Designing a minibinder for ATP synthase mitochondrial F1 complex assembly factor 1

The target is ATP synthase mitochondrial F1 complex assembly factor 1, from Pentapetalae.

Target sequence: MKYIPGKVVINKSKECEDGTGMVFTSMDSTDIFVIPLWRGSGYTTMFVQVQTPHMVSTGLEDYKARGTQAAPYFIVSFYTEFAESKDLVLIRGDVVFTSKLTDSEAKWLLEAAQSFYLNDARYKLVERFKRQTHDFEFKDVLQVLDMPIL

Starting binder: QSKPFAILYRVPKEIIKALKKAKSPRDYFILGILGERAKDLSKEELEELKEFVKKKGWDDEEEALKQLEEIYEEGLKEREQ

Modelled complex:
């Protein structure tokens, strides 16, 4: 069905392509955040869910409408099997809803998400969104990304 | 339908050791900042990565293998210049 406790299920590419098999739990094991994607005259907001070793992105409006049934737009998987032996990490990105997100937008989104997790000041916004949502202001995200406050 | 894209990082051993105990999403993203794009992939490493991909059974296996070859070939071109 559409609920799988405690994890994201990443199956064969066909399931990722049609969006079935991607279900996030409502438990506190999943990090969530919102990242604006600039599109010329404005932005659309992406809902980003991170549950290791995966990151899944969908449109915020789609998530509000469908919850855990919202189709993913972009799935990132980290493969660390060669980390100890070869110092190599393989990252696979899949833009699975191409009418909603281009390859270049997806690569930018991954880099933006990384910056929110690695930069201490930006990471405080991630923590605030997840744990102190009433204190969260989206304008702070726009500011750190140097985007117009609309 | 989209094609997957692959990114391959060479990550310092000190970071790898620290991440052995990592359990959070933040720790995984460290790999993308503190690693560098792998430009020094050996032929042996390429073949091992290809075998790893083949074992995954992905529907787009041919494209994934092609991207690993491209990473290897780009590294060779940079080392020969």
């Amino acid at each position: 069905m559409k609920y799988i406790p405690g994890k994201v299920v990443i199956n064969k590419s066909k399931e990722c392509e049609d969006g079935t098999g991607m279900v996030f739990t409502s438990m506190d094991s999943t990090d969530i955040f919102v990242i604006p994607l600039w599109r010329g005259s404005g932005y659309t907001t992406m809902f980003v869910q991170v549950q290791t070793p995966h990151m899944v992105s969908t449109g915020l409006e789609d998530y509000k409408a469908r919850g855990t049934q919202a189709a993913p737009y972009f799935i990132v998987s980290f493969y660390t099997e060669f980390a100890e032996s070869k110092d190599l990490v393989l990252i696979r990105g899949d833009v699975v809803f191409t009418s909603k997100l281009t390859d270049s937008e997806a690569k930018w989104l991954l880099e933006a998400a990384q910056s929110f997790y690695l930069n201490d000041a930006r990471y405080k916004l991630v923590e605030r969104f997840k744990r102190q949502t009433h204190d969260f202001e989206f304008k702070d995200v726009l500011q750190v990304l140097d985007m117009p406050i609309l | 339908q989209s094609k997957p894209f692959a990114i391959l990082y060479r990550v310092p051993k000190e970071i790898i050791k620290a991440l052995k105990k990592a359990k959070s999403p933040r720790d995984y993203f460290i790999l993308g900042i503190l690693g560098e794009r792998a430009k020094d992939l050996s032929k042996e490493e390429l073949e091992e990565l290809k075998e790893f991909v083949k074992k995954k059974g992905w529907d787009d296996e041919e494209e994934a293998l092609k991207q690993l070859e491209e990473i290897y070939e780009e590294g060779l071109k940079e080392r020969e210049q």

Every structure and binding outcome here is computed, not measured.

The first mutant, Y28→F, leaves predicted binding essentially unchanged and is not kept. On binder helix 2, either ring lies against the target's T52, P53 and F78, and phenylalanine also reaches T80. The hydroxyl appears dispensable.

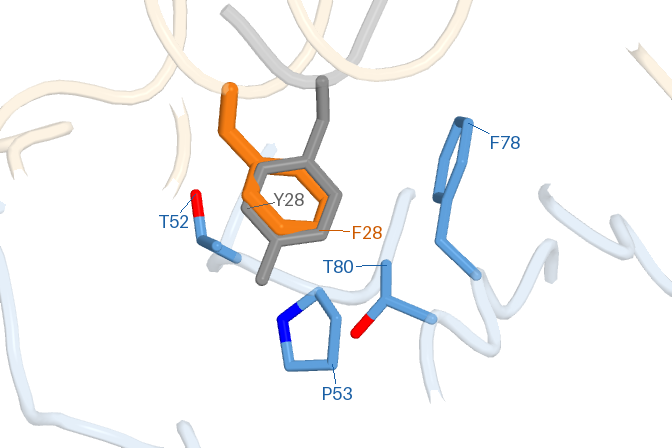
Y28→F beside target T52, P53, F78 and T80, with the old side chain gray, the new one orange and target residues blue. Each close-up shows one of several predicted models, with close polar atoms joined by dashes; the text goes by what most predictions agree on, which may be fewer bonds.

R10→W, in the binder's strand, ranks far lower. Tryptophan still touches the target's K86, D87 and L88, but arginine's hydrogen bond to the K86 backbone is gone. A bulky ring is probably a poor substitute for a flexible donor at this polar loop.

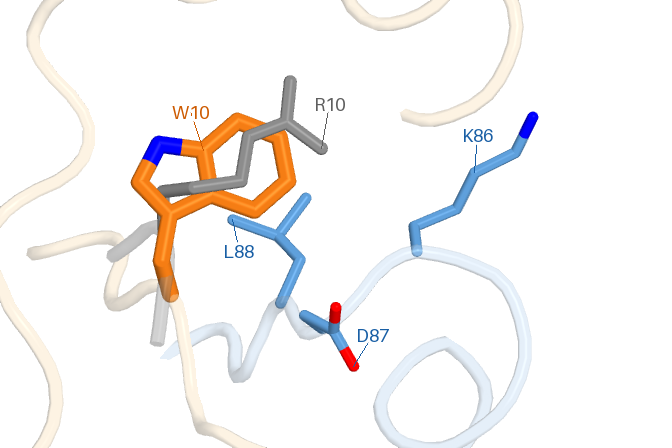
R10→W with target K86, D87 and L88.

With F5→V + K56→L, predicted binding is reduced. Valine preserves the strand's backbone hydrogen bond to target G93 but loses the ring's contacts with F74, G93 and K107. On binder helix 3, leucine meets target Y79 as lysine did. The missing ring is the likelier cause, though neither substitution is isolated.

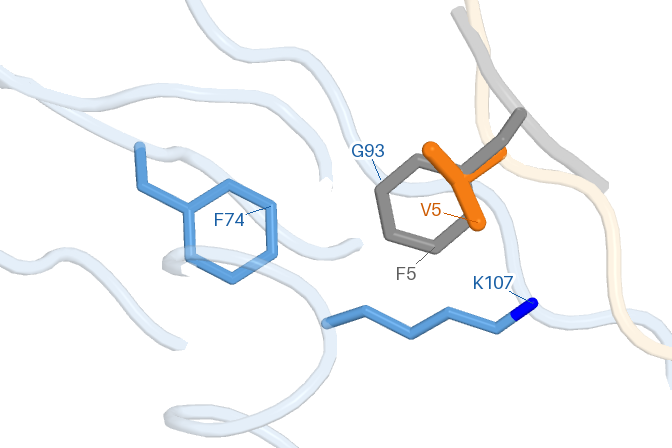
F5→V with target F74, G93 and K107.

L8→M is predicted to bind more weakly. Methionine retains this strand position's contacts with target L88 and L90 and adds V89. Meanwhile, binder L41 gains target L88 and binder L31 loses V89. These exchanges do not readily explain the decline.

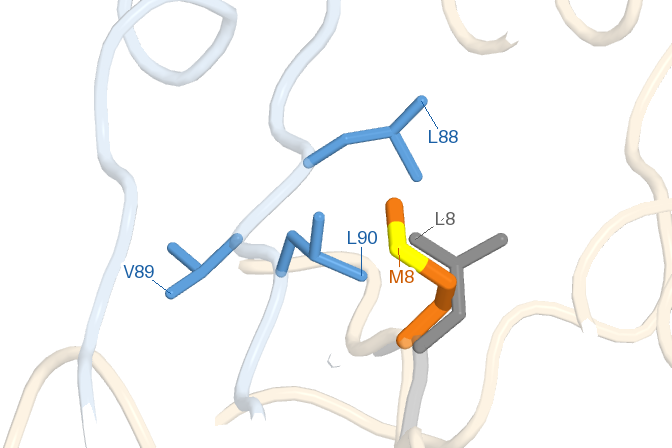
L8→M against target L88, V89 and L90.

Y9→V + I30→H ranks level with the starting design, which stays in place. Strand position 9 keeps its backbone bond to target V89, while its side-chain contact moves from I91 to V89. On binder helix 2, histidine touches target L118 as isoleucine did.

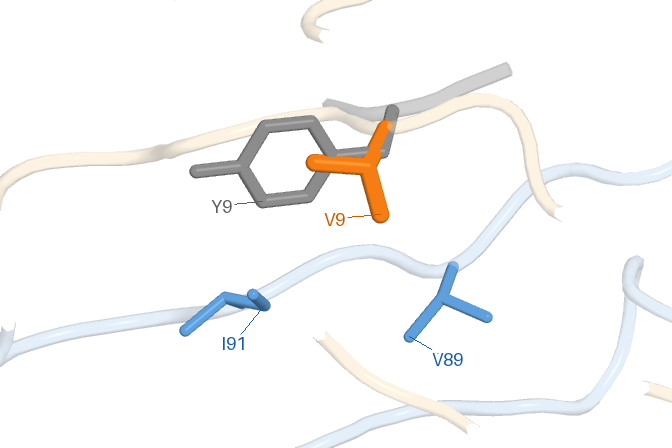
Y9→V with target V89 and I91.

The modelled interface deteriorates with F5→D. Like valine, aspartate holds the backbone bond to target G93 but gives up the packing against F74, G93 and K107. This single substitution suggests that the ring supplies something strand pairing alone cannot.

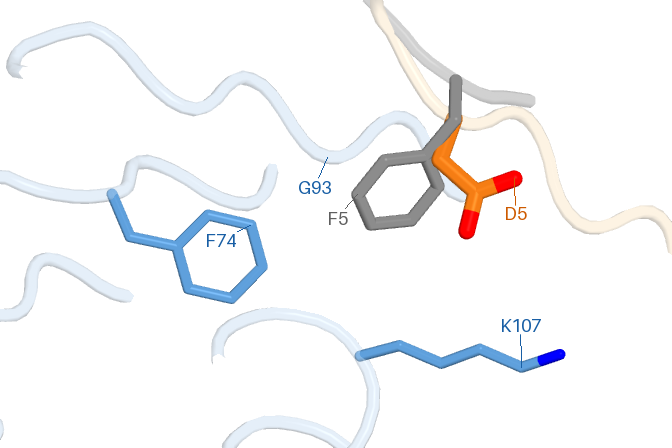
F5→D near target F74, G93 and K107.

Y9→V + K77→E makes no appreciable difference to predicted binding and is set aside. Valine again trades target I91 for V89, and position 77, on binder helix 4, has no persistent target contact with either charge.

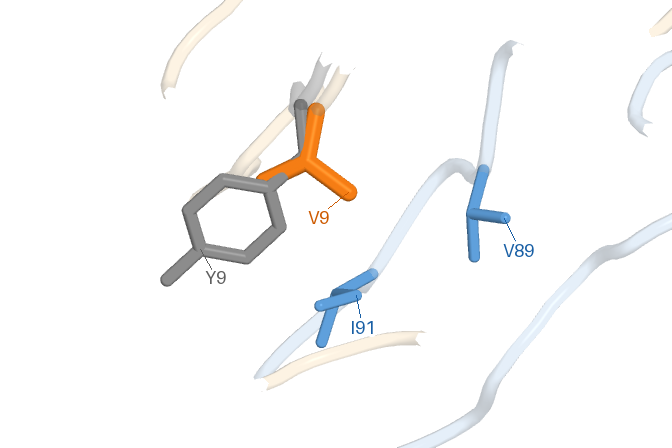
Y9→V alongside target V89 and I91.

Y9→V alone also ranks about the same, leaving the start as the best design so far. The backbone bond to target V89 survives, and the tyrosine's contact with I91 seems replaceable.

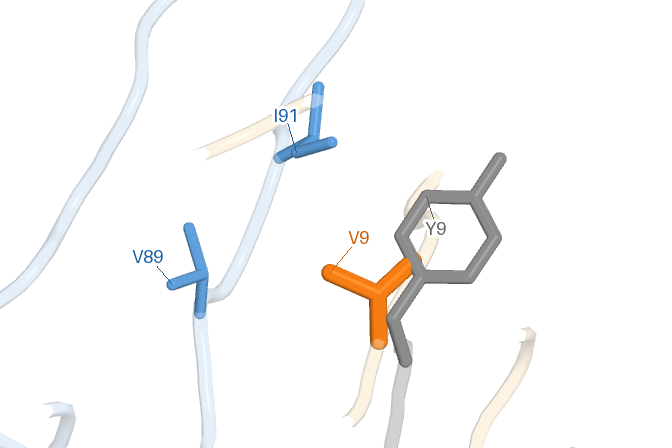
Target V89 and I91 around Y9→V.

With Y9→N + I33→S, predicted binding is improved, and both substitutions are carried forward. Asparagine keeps the backbone bond to target V89 and lets go of I91. On binder helix 2, where isoleucine touched only target L118, serine retains that contact and hydrogen-bonds to Q114. Pairing a small hydroxyl with that amide is a plausible source of the gain, but the two substitutions cannot be credited separately.

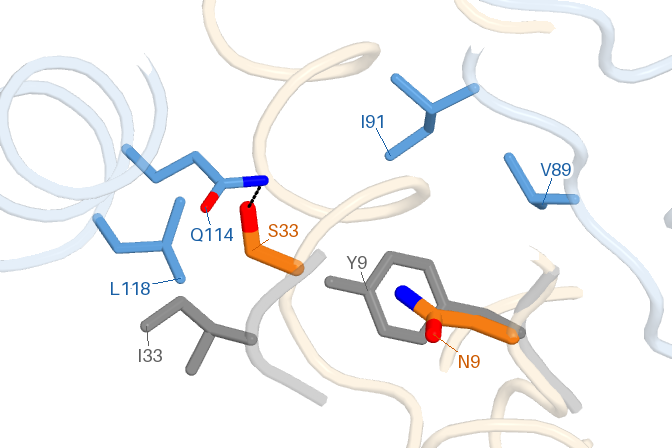
Y9→N + I33→S with target V89, I91, Q114 and L118.

Adding A6→L gives a mutant predicted to bind more tightly, which becomes the best design so far. Alanine in this strand position only grazed target L90 and I91, whereas leucine rests against L90 and R92. It probably fills spare room beside the target's leucine and the aliphatic stem of its arginine.

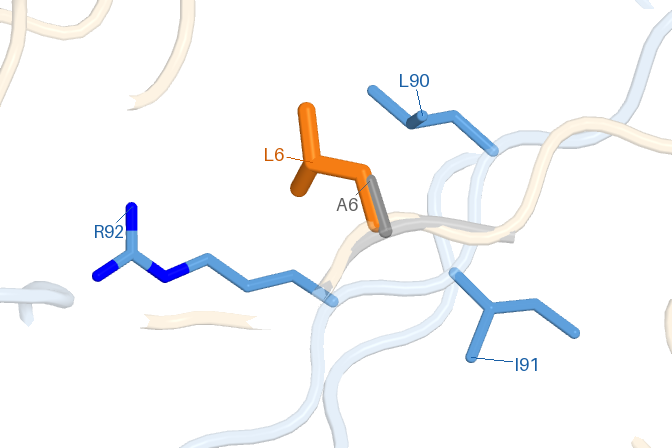
A6→L beside target L90, I91 and R92.

I7→M + R26→M ranks lower than that design. In the strand, M7 keeps the backbone bond to target I91 but loses the side-chain packing. On binder helix 2, R26 had a salt bridge to target D120, hydrogen bonds to the Y117 and L118 backbones, and contacts with Y117 and Y123. Methionine makes none of those polar links and lies against target D31, V50 and Y117. Either substitution could be responsible.

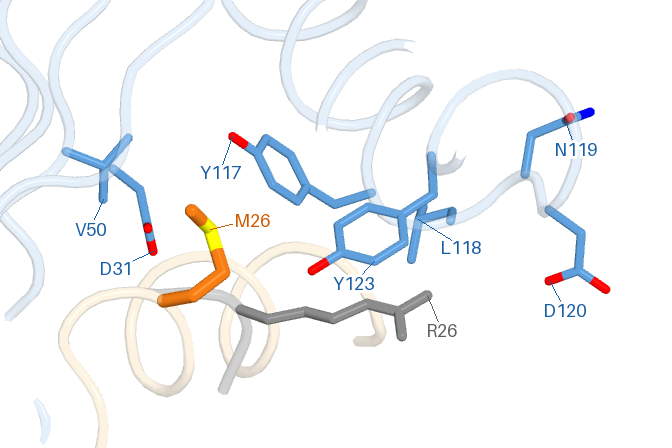
R26→M among target D31, V50, Y117, L118, D120 and Y123.

R26→L leaves predicted binding about where it was and is not adopted. Leucine also forfeits the salt bridge and hydrogen bonds, settling against target D31 and Y117, while binder L31 regains target V89. Arginine's polar network thus seems replaceable, and its loss alone is unlikely to explain the previous mutant.

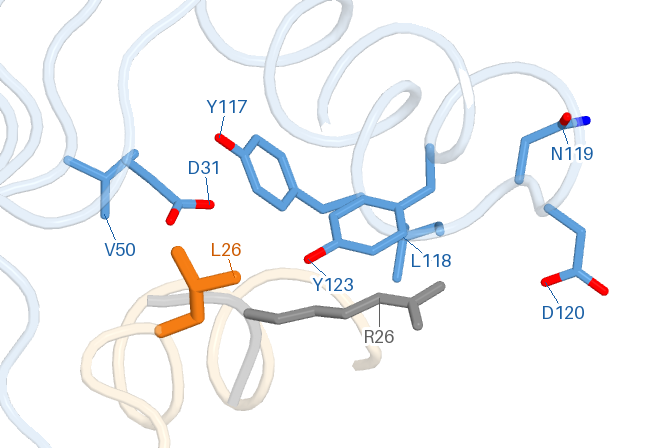
R26→L among target D31, V50, Y117, L118, D120 and Y123.

Q1→F + L8→R sharply reduces predicted binding. The binder's first residue only brushes the target near T98 in either form. At position 8, leucine's packing against target L88 and L90 gives way to glancing contact with V89 and L90. A charge in this hydrophobic patch is the likely problem, although it is not tested alone.

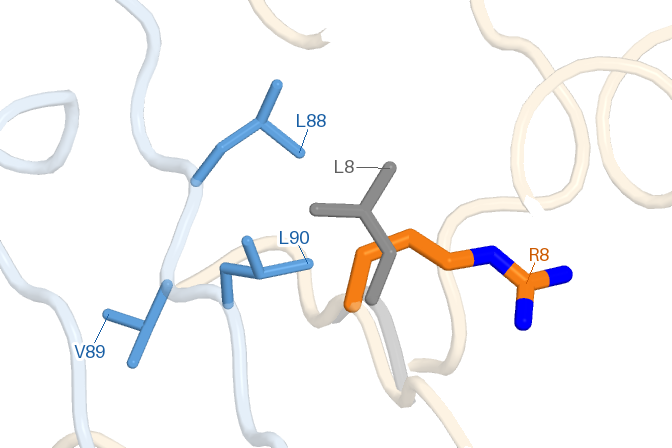
L8→R with target L88, V89 and L90.

For R26→M + F29→W, both on binder helix 2, the modelled interface deteriorates. Methionine again drops arginine's polar links, though its backbone now bonds to target D31. Tryptophan meets the same target residues as phenylalanine: V50, M55, F78, A113, Q114 and Y117. The larger ring may crowd this pocket, but both mutants containing M26 rank lower, so the cause is uncertain.

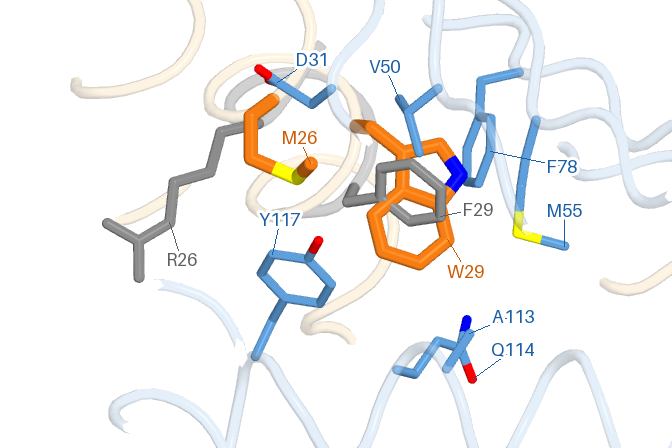
R26→M + F29→W, with the old binder laid onto the new pose, near target D31, V50, M55, F78, A113, Q114 and Y117.

L49→M, on binder helix 3, ranks about even with the best design so far and is not retained. Methionine keeps leucine's contact with target F82 and extends to L90, with no evident benefit.

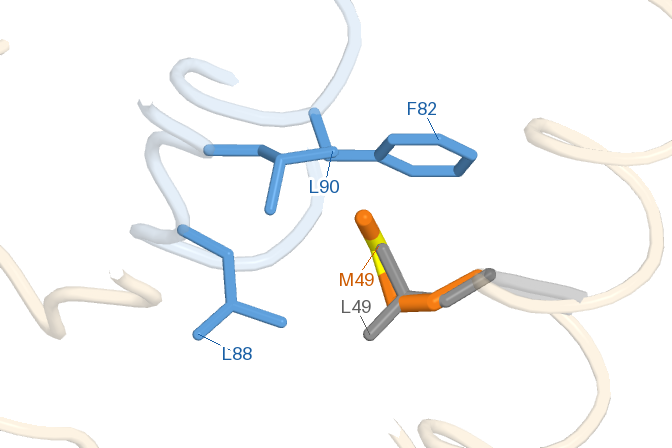
L49→M with target F82, L88 and L90.

V11→Y + W58→E, both in binder loops, is predicted to bind more weakly. Tyrosine preserves valine's backbone bond to target D87 and its contact with V89. Glutamate exchanges tryptophan's packing against target P5, Y79 and R92 for a hydrogen bond to Y79 and a salt bridge to R92, while binder D60 loses its own bridge to that arginine. The mutant may be sacrificing aromatic surface merely to relocate a salt bridge, though Y11 could also contribute.

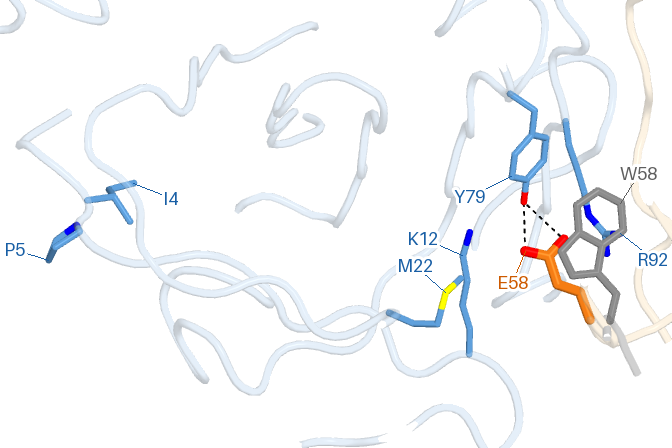
W58→E with target residues including P5, Y79 and R92.

With L8→A + N9→M, predicted binding is effectively unchanged, and neither substitution is kept. Position 9 maintains its backbone bond to target V89. Alanine loses leucine's contacts with target L88 and L90, but binder L41 and E45 now touch L88. Those neighbours, or the methionine, may compensate for the smaller side chain.

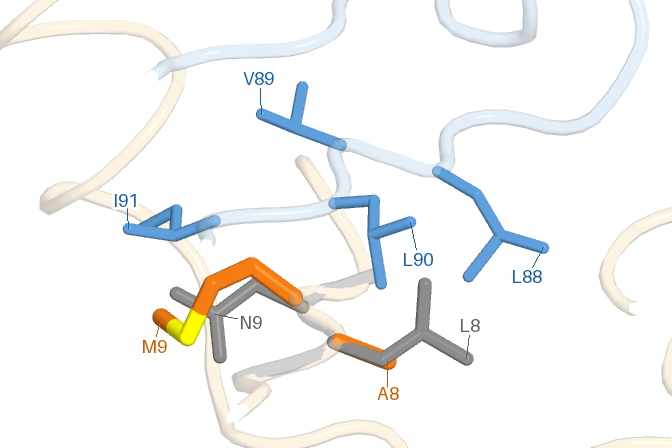
L8→A + N9→M along target L88, V89, L90 and I91.

The best design overall carries A6→L + Y9→N + I33→S. It ranks far higher than the start, and its interface is predicted with confidence.

Final binder: QSKPFLILNRVPKEIIKALKKAKSPRDYFILGSLGERAKDLSKEELEELKEFVKKKGWDDEEEALKQLEEIYEEGLKEREQ

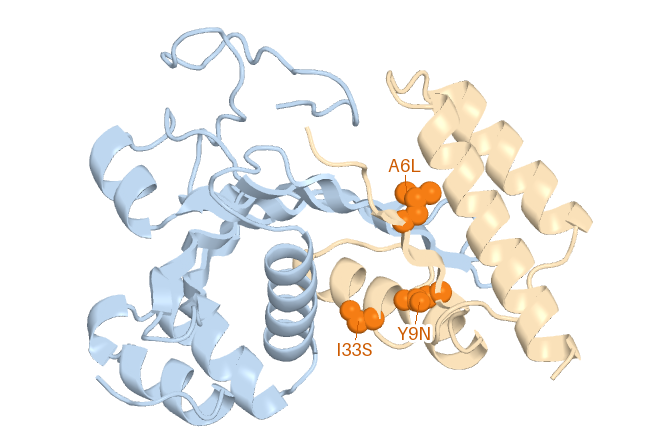
The whole final complex, with the target pale blue, the binder pale orange and the side chains changed from the start as orange spheres.

The predictions favor a binder whose residues 5 to 11 pair through the backbone with target residues D87 to G93. Along that stretch they prefer phenylalanine at 5 against target F74 and K107, leucine over alanine at 6 against L90 and R92, and arginine at 10 donating a hydrogen bond to the K86 backbone. Binder position 9 accepts varied side chains. Leucine is a sound choice at 8, although alanine is tolerated alongside M9.

On binder helix 2, the favored design seats F29 in the largely hydrophobic pocket around target M55, F78 and Y117, and offers a small hydroxyl at 33 to target Q114, a feature tested only together with N9. Position 28 takes tyrosine or phenylalanine, and 26 takes arginine or leucine. Farther along the binder, leucine or methionine at 49 covers target F82, and tryptophan at 58 lies against target Y79 and R92.

The predictions argue against removing the binder's ring at 5, or placing methionine at 8 or tryptophan at 10. Arginine at 8, methionine at 26, tryptophan at 29 and glutamate at 58 also warrant caution, though that evidence comes only from paired substitutions.